# A minibinder for a TnsA endonuclease N-terminal domain-containing protein

Target, from Bacillales: MAKRKSRWTEEKIGRYLKEGRGQGELSQYIPWLNVQDFSSNGNVTRINGWKTTRKHEFFSNLERSYFFLLDWSDDVIDIREQFPIDRELTFKIAEEKGISHPIDNISNTIIPMTTDFLITLIKNKSRVYLARTVKPCKDLEEPRIIEKFEIEREYWEKKGIDWGIITERELPTGLVKNIQWIHKFYFLDSKEDELLALEFLKALNTT

Starting binder, 66 residues: SKEKLLEGLFALVFKKFGDNSEKIIAQAYYYLLKKYDLSDIDGAKIFDRVKNRYYSDEEIDELFKQ

Predicted starting complex, target first:
């Protein structure tokens, strides 16, 4: 986190906005942050998003694991990673709570905060949104991380959107490993595959 | 056990479909993961075993009994 050395300026933020970052849904969504912006050698693993019909890149293995779970889940219809939240509102929230908001200390630019995942679900034929930020358990005791999370929590509360933290403890490791194996085979002939799965289910139930 | 049953099922599909079986199994496994807790079973490892070994019909029947 402190090793993200990109200088923020109002010009850079304006450029990101003109590029459409943070805008769009599904295949048209452009994340606020790209892994390539932080790697000059291009060693980035891209994952096909079956629900989004686009390639995704993640900054951590934990984020990638959560993505696989989301892309597998029936109720999830969209997954927007690195979602920028409104820096004017987060700055106001930080002031009200006595928390120092992220700033570029040379340009004095208010740095846009991001939420790791903005998730769209279908629930009772209606769209429901969830916001989720991914962090290893060990980092949850760091005072600065707690402060930033409180800004993020209040932001989403004001939007009426359920926000939460995902750690490795919330991810079923064995399930995710199996999902990762099968992920590249999605969109096979689903009717034949569903019938075969029913035969597997019958065999499992008779034992 | 669930692992032995899955090995038998994967072996049946592999005997029928050969090189196409991984795609077929993976899509079926997609639905199985929604119905059963298979967290302690490594499906890829079972498939690797199935693709690298011959299974007689008697061996498969024995797997279904366990």
């Amino acid at each position: 986190m402190a090793k993200r050395k990109s200088r923020w300026t109002e010009e850079k933020i304006g450029r990101y906005l003109k590029e459409g970052r943070g805008q769009g849904e599904l295949s048209q969504y452009i994340p606020w942050l790209n892994v390539q912006d932080f790697s000059s050698n291009g060693n980035v693993t891209r994952i096909n998003g079956w629900k989004t019909t686009r390639k995704h890149e993640f900054f951590s293995n934990l984020e990638r694991s959560y993505f696989f779970l989301l892309d597998w889940s029936d109720d999830v219809i969209d997954i927007r990673e690195q979602f920028p939240i409104d820096r004017e509102l987060t700055f106001k929230i930080a002031e009200e709570k006595g928390i120092s908001h992220p700033i570029d200390n040379i340009s004095n630019t208010i740095i846009p905060m991001t939420t790791d995942f903005l998730i769209t679900l279908i629930k009772n034929k209606s769209r429901v949104y969830l916001a989720r930020t991914v962090k290893p358990c060990k980092d949850l005791e760091e005072p600065r991380i707690i402060e930033k999370f409180e800004i993020e929590r209040e932001y989403w509360e004001k939007k009426g959107i359920d926000w939460g933290i995902i750690t490795e403890r919330e991810l079923p490791t064995g399930l995710v490993k199996n999902i990762q194996w099968i992920h590249k085979f999605y969109f096979l002939d689903s009717k034949e595959d569903e019938l075969l799965a029913l035969e597997f289910l019958k065999a499992l139930n008779t034992t | 056990s669930k692992e032995k049953l899955l090995e038998g099922l994967f072996a049946l599909v592999f005997k029928k479909f050969g090189d196409n079986s991984e795609k077929i199994i993976a899509q079926a496994y997609y639905y199985l993961l929604k119905k059963y807790d298979l967290s302690d079973i490594d499906g890829a490892k079972i498939f690797d075993r199935v693709k690298n070994r011959y299974y007689s019909d008697e061996e498969i029947d024995e797997l279904f009994k366990q």

The site was a largely helical surface of the target, with hydrophobic Trp72, Trp181, Ile182, Phe185, Phe200 and Leu201, polar Asn178, basic Lys177 and acidic Asp74, Asp189, Asp193 and Glu194. The binder laid its second helix across it, flanked by its first helix and the loop leading into its third. All structures and changes in binding described here were computed, not measured.

## Trial 1: Q27R, K34E and I41V

In helix 2, binder Gln27 touched target Asp193, while Lys34 paired with target Asp74 and hydrogen-bonded to the Trp72 backbone. The backbone of loop residue Ile41 bonded to target Asn178. Carrying Q27R, K34E and I41V, the binder was predicted to be greatly impaired relative to the starting design.

Arg27 formed a salt bridge with target Glu194 and Val41 kept its bond, but Glu34 lost both polar links and sat near Asp74. Repulsion was a plausible cause, though not isolated.

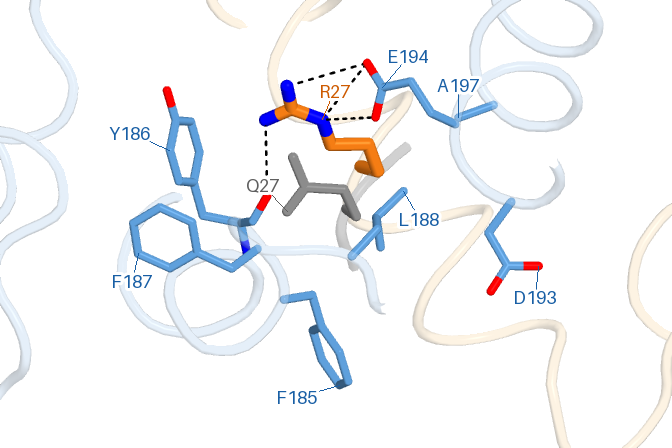
Q27R near target Tyr186, Asp193 and Glu194, with the old side chain gray, the new one orange and target residues blue. Here and below, any dashes link polar atoms that lie close in one sampled model; the text counts only contacts that most of the models share.

## Trial 2: Y29S, Y30V and K34S

Binder Tyr29 lay against target Asn178, Trp181 and Ile182, Tyr30 against Trp72, Ile182 and Tyr186, and Lys34 beside Asp74. With Y29S, Y30V and K34S swapped in, the model gave a far weaker binder.

It could not be placed reliably. Removing two rings and a charge together probably left too little to hold helix 2.

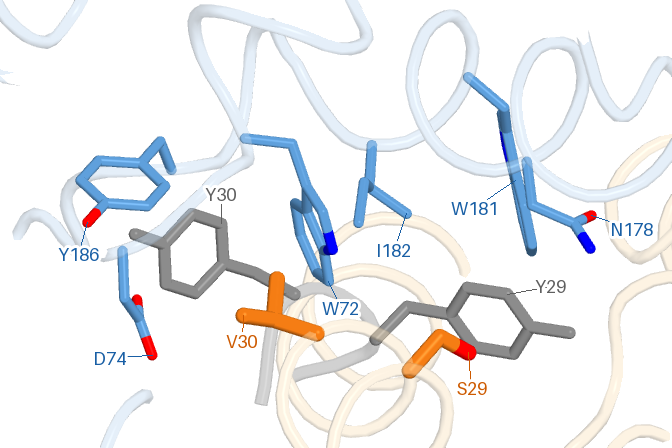
Y29S and Y30V near target Trp72, Trp181 and Ile182.

## Trial 3: K2E, L5N and F64I

In helix 1, binder Lys2 grazed target Leu204, and Leu5 met Ala203, Leu204 and Thr207. Phe64, in helix 4, had no consistent partner. Here K2E, L5N and F64I kept predicted binding about steady.

Glu2 made no lasting contact, while Asn5 and Ile64 only brushed target Leu204 and Thr207, respectively. This edge apparently contributed little.

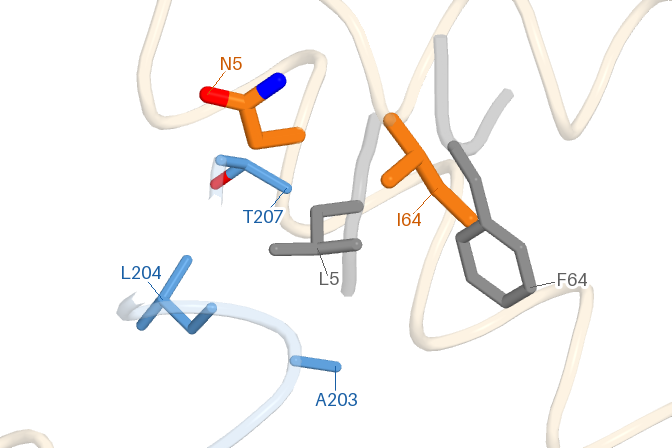
L5N and F64I near target Ala203, Leu204 and Thr207.

## Trial 4: Q27K

Binder Gln27 rested against target Asp193. For the binder carrying Q27K alone, computed association was favored over the starting design, and it became the current lead.

Lys27 touched target Glu194 and Ala197, and binder Tyr31 gained a hydrogen bond to Glu194. A positive charge probably suited this acidic patch. Arginine had appeared here only with other changes, so its own effect remained unknown.

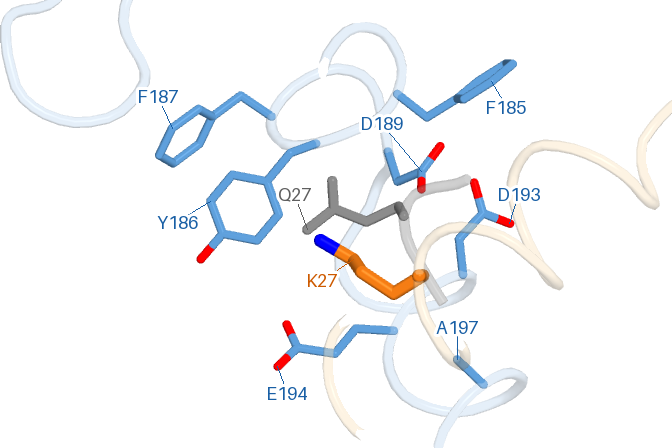
Q27K near target Asp193, Glu194 and Ala197.

## Trial 5: A26K

Binder Ala26, in helix 2, sat against target Ile182 and Phe185. Carrying A26K, the binder was severely impaired in predicted binding relative to the current lead.

No dependable complex emerged. A long, charged side chain probably could not fit the hydrophobic space that a methyl group had filled.

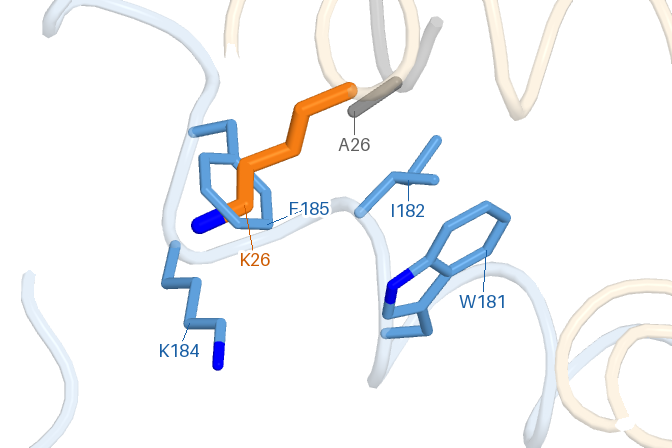
A26K near target Ile182 and Phe185, with the variant laid onto the earlier design's pose.

## Trial 6: Y29L

Binder Tyr29 hydrogen-bonded to target Asn178 and leaned on Trp181 and Ile182. Swapping in Y29L gave a binder predicted to be weaker.

Leu29 kept the hydrophobic partners but lost Asn178. Leucine may have covered this surface less well than a flat ring.

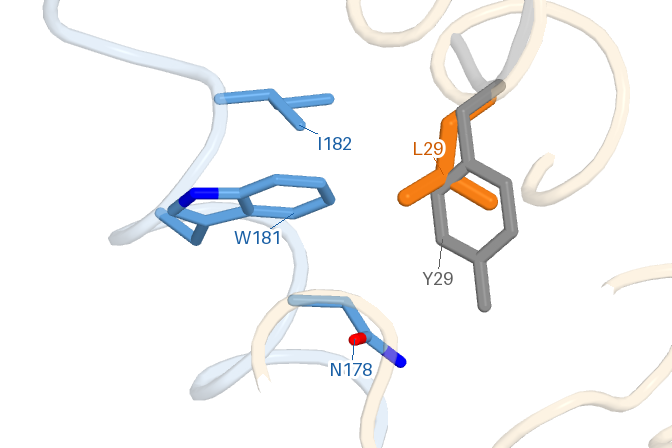
Y29L near target Asn178, Trp181 and Ile182.

## Trial 7: G43E

Binder Gly43, at the start of helix 3, bonded through its backbone to target Asn178. Here G43E sharply lowered computed binding.

Glu43 touched target Asn178 and Trp181 and still bonded to the former, but binder Leu38 lost its backbone bond to Asn178, and Phe10 and Glu22 lost Trp181. The added side chain seemed to crowd a close-fitting junction.

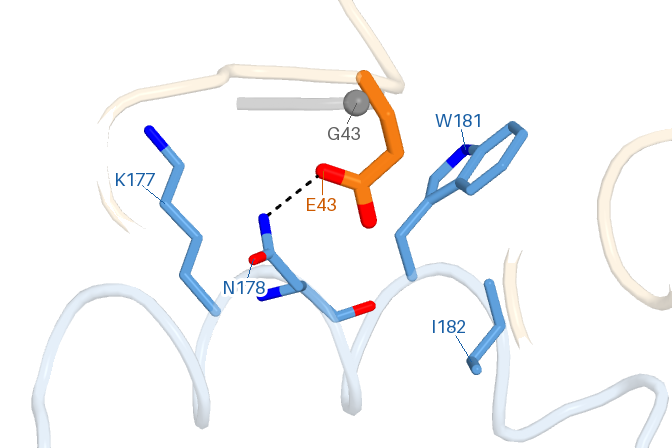
G43E near target Asn178 and Trp181.

## Trial 8: E22I, K23E and G43Q

Early in helix 2, binder Glu22 hydrogen-bonded to target Trp181 and Lys23 paired with Asp193. Gly43 bonded to Asn178. For the binder carrying E22I, K23E and G43Q, predicted association was strongly disfavored relative to the current lead.

Its placement was uncertain. A lost hydrogen bond, a reversed charge and renewed crowding at position 43 could each have contributed.

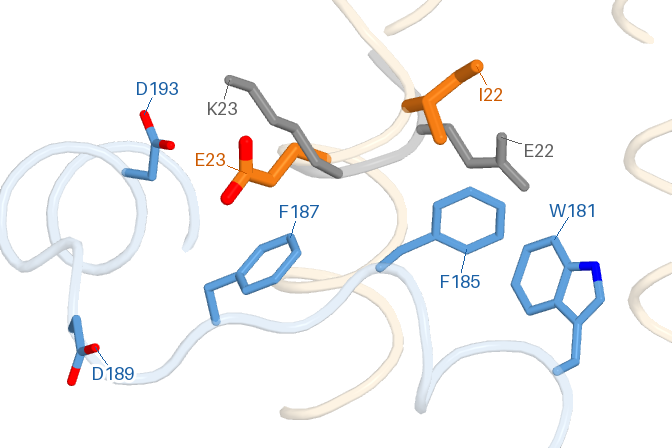
E22I and K23E near target Trp181, Phe185 and Asp193.

## Trial 9: I24A, Y30A and D42T

Binder Ile24 touched target Leu196, Tyr30 spanned Trp50, Trp72, Ile182 and Tyr186, and Asp42, in the loop, paired with Lys177. Carrying I24A, Y30A and D42T, the binder was impaired in modelled binding.

Ala24 still reached Leu196, but Ala30 lost Trp50 and Tyr186, and Thr42 gave up the salt bridge. Either loss could have mattered.

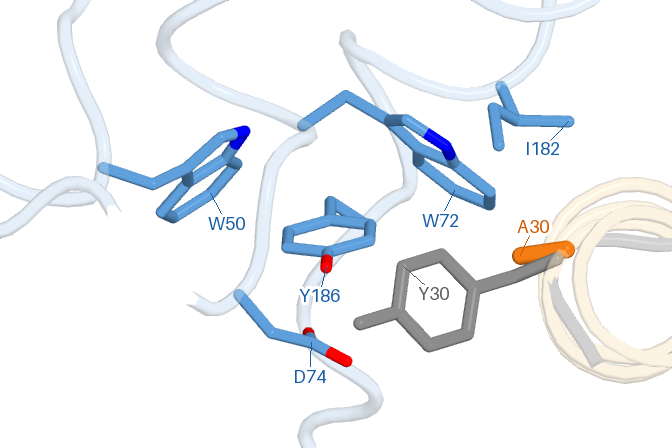
Y30A near target Trp50, Trp72, Ile182 and Tyr186.

## Trial 10: V13I, Y29F and K34R

Binder Val13, in helix 1, met target Phe200, Tyr29 bonded to Asn178 beside Trp181, and Lys34 engaged Trp72 and Asp74. With V13I, Y29F and K34R swapped in, the binder came out stronger in the prediction and became the current lead, retaining Q27K.

Ile13 and Arg34 kept their predecessors' partners. Phe29 lay against Asn178 and Trp181 without the hydrogen bond, suggesting that the ring mattered more than the hydroxyl. Binder Lys27 gained a salt bridge with target Asp189. No single change could be credited.

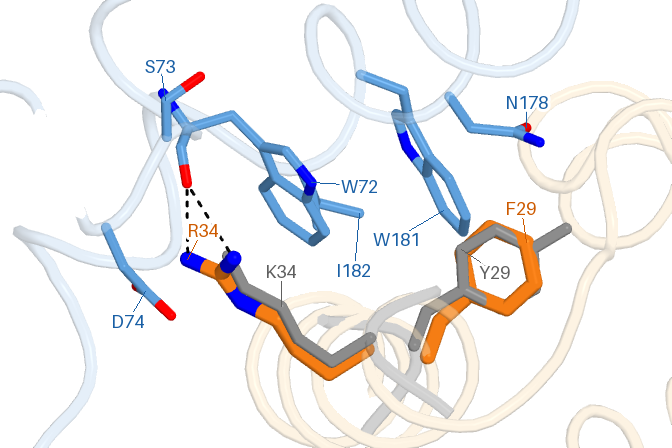
Y29F and K34R near target Trp72, Asp74, Asn178 and Trp181.

## Trial 11: L5V, Y30W and D42R

Binder Leu5 touched target Leu204, Tyr30 met Trp72 and Ile182, and Asp42 paired with Lys177. Here L5V, Y30W and D42R lowered predicted binding.

Val5 kept its contact, but binder Trp30 and Leu33 both lost target Trp72, and Arg42 set a positive charge beside Lys177. Poor ring fit and repulsion were both possible causes.

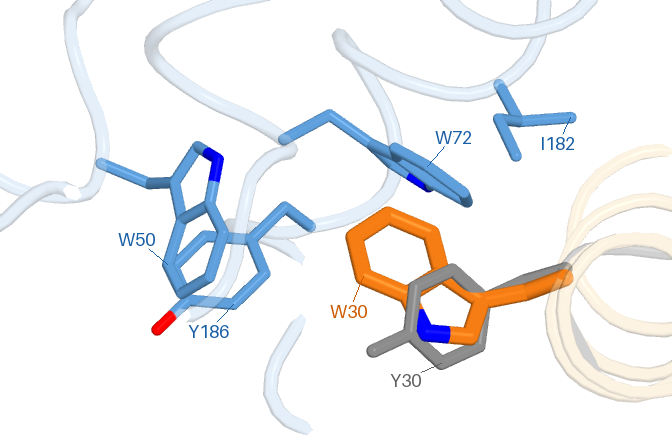
Y30W near target Trp72 and Ile182.

## Trial 12: I13T, E22A and F29M

Binder Ile13 rested on target Phe200, Glu22 bonded to Trp181, and Phe29 covered Asn178 and Trp181. For the binder carrying I13T, E22A and F29M, computed association was heavily disfavored.

Thr13 only skimmed Phe200, Ala22 lost the hydrogen bond, and Met29 retained just Trp181. New helix 2 contacts with target Phe187 apparently did not compensate.

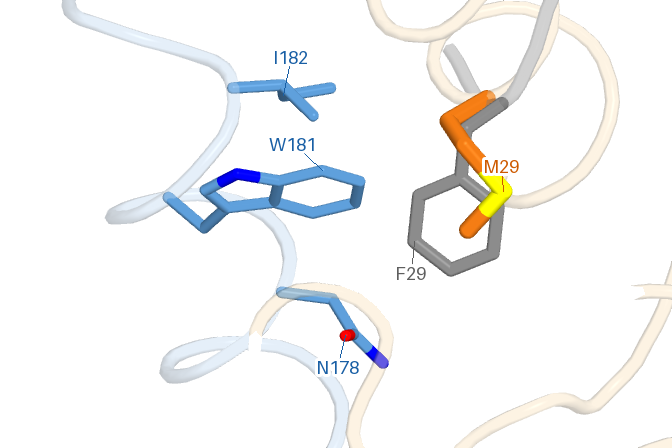
F29M near target Asn178, Trp181 and Ile182.

## Trial 13: I24L, A26V and R34S

Binder Ile24 met target Asp193, Leu196 and Ala197, Ala26 sat against Ile182 and Phe185, and Arg34 held Trp72 and Asp74. Carrying I24L, A26V and R34S, the binder was expected to bind much less well than the current lead.

Leu24 kept only faint contact, and Ser34 lost both polar links. Val26 additionally reached target Trp181, while binder Glu22 lost its bond to that residue, perhaps through crowding.

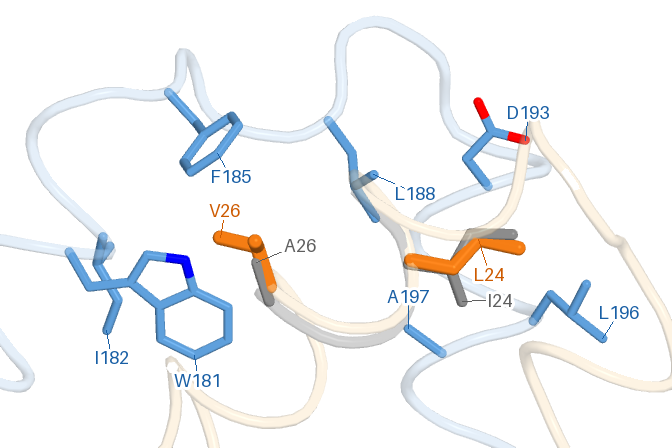
A26V and I24L near target Trp181, Ile182, Phe185 and Leu196.

## Trial 14: E22L, Y31R and D42E

Binder Glu22 bonded to target Trp181, Tyr31 bonded to Glu194 beside Leu198 and Leu201, and Asp42 paired with Lys177. Swapping in E22L, Y31R and D42E left a weaker binder in the model.

Arg31 formed a salt bridge with Glu194, but Leu22 could not hydrogen-bond, and Glu42 lost its pairing despite keeping the charge. Side-chain length probably mattered there too.

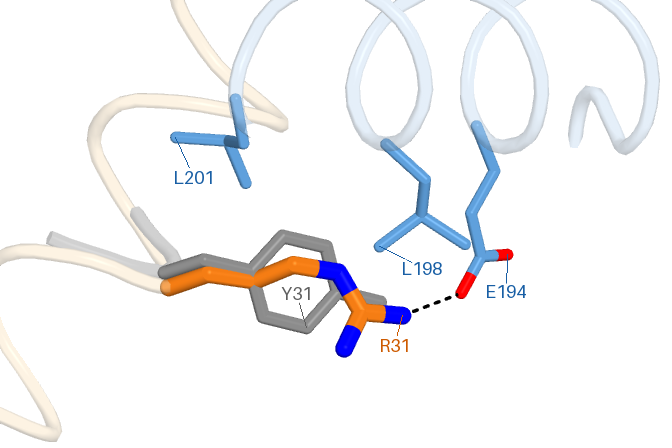
Y31R near target Glu194, Leu198 and Leu201.

## Trial 15: I24A, R34F and Y36H

Binder Ile24 lay against target Asp193, Leu196 and Ala197, Arg34 engaged Trp72 and Asp74, and loop residue Tyr36 brushed Asn205. Here I24A, R34F and Y36H greatly lowered predicted binding.

No trustworthy arrangement was found. Phenylalanine could not pair with Asp74, a possible cause that these combined changes left untested.

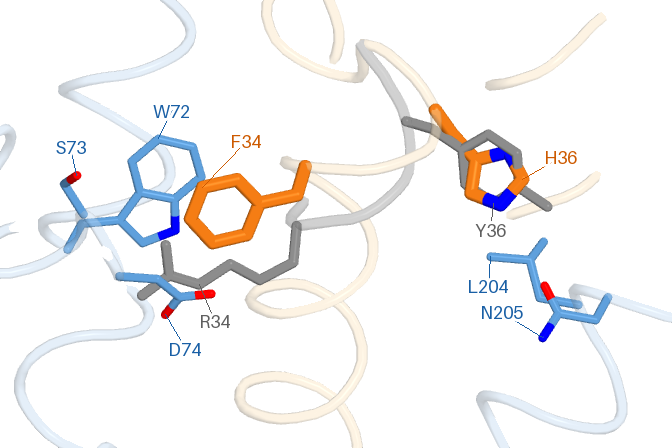
R34F and Y36H near target Trp72, Asp74 and Asn205.

## The resulting design

The best design came from trial 10 and carried V13I, Q27K, Y29F and K34R. Its interface was modelled confidently, and it was predicted to bind better than the start.

Final sequence: SKEKLLEGLFALIFKKFGDNSEKIIAKAFYYLLRKYDLSDIDGAKIFDRVKNRYYSDEEIDELFKQ

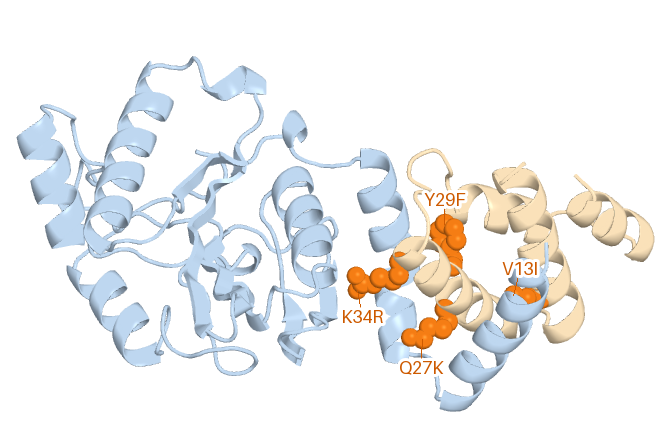
The final complex, with the target pale blue, the binder pale orange and side chains differing from the start as orange spheres.

## What the target wanted

The predictions favored a closely fitted helix 2, with small Ala26 against target Ile182 and Phe185, an aromatic ring at binder position 29 beside target Trp181, and Lys27 facing the acidic patch. Glycine at position 43 suited the backbone approach to target Asn178. Single changes supported each of these preferences.

Combined changes gave less certain support to a positive residue at binder position 34 for target Asp74, Asp42 for Lys177, Glu22 for Trp181, Tyr30 for Trp72, and isoleucine at 13 and 24 for Phe200 and Leu196. Binder positions 2, 5 and 64 appeared tolerant. The predictions argued against adding bulk at 26 or 43, removing the ring at 29, or placing like charges opposite target Asp74 and Lys177.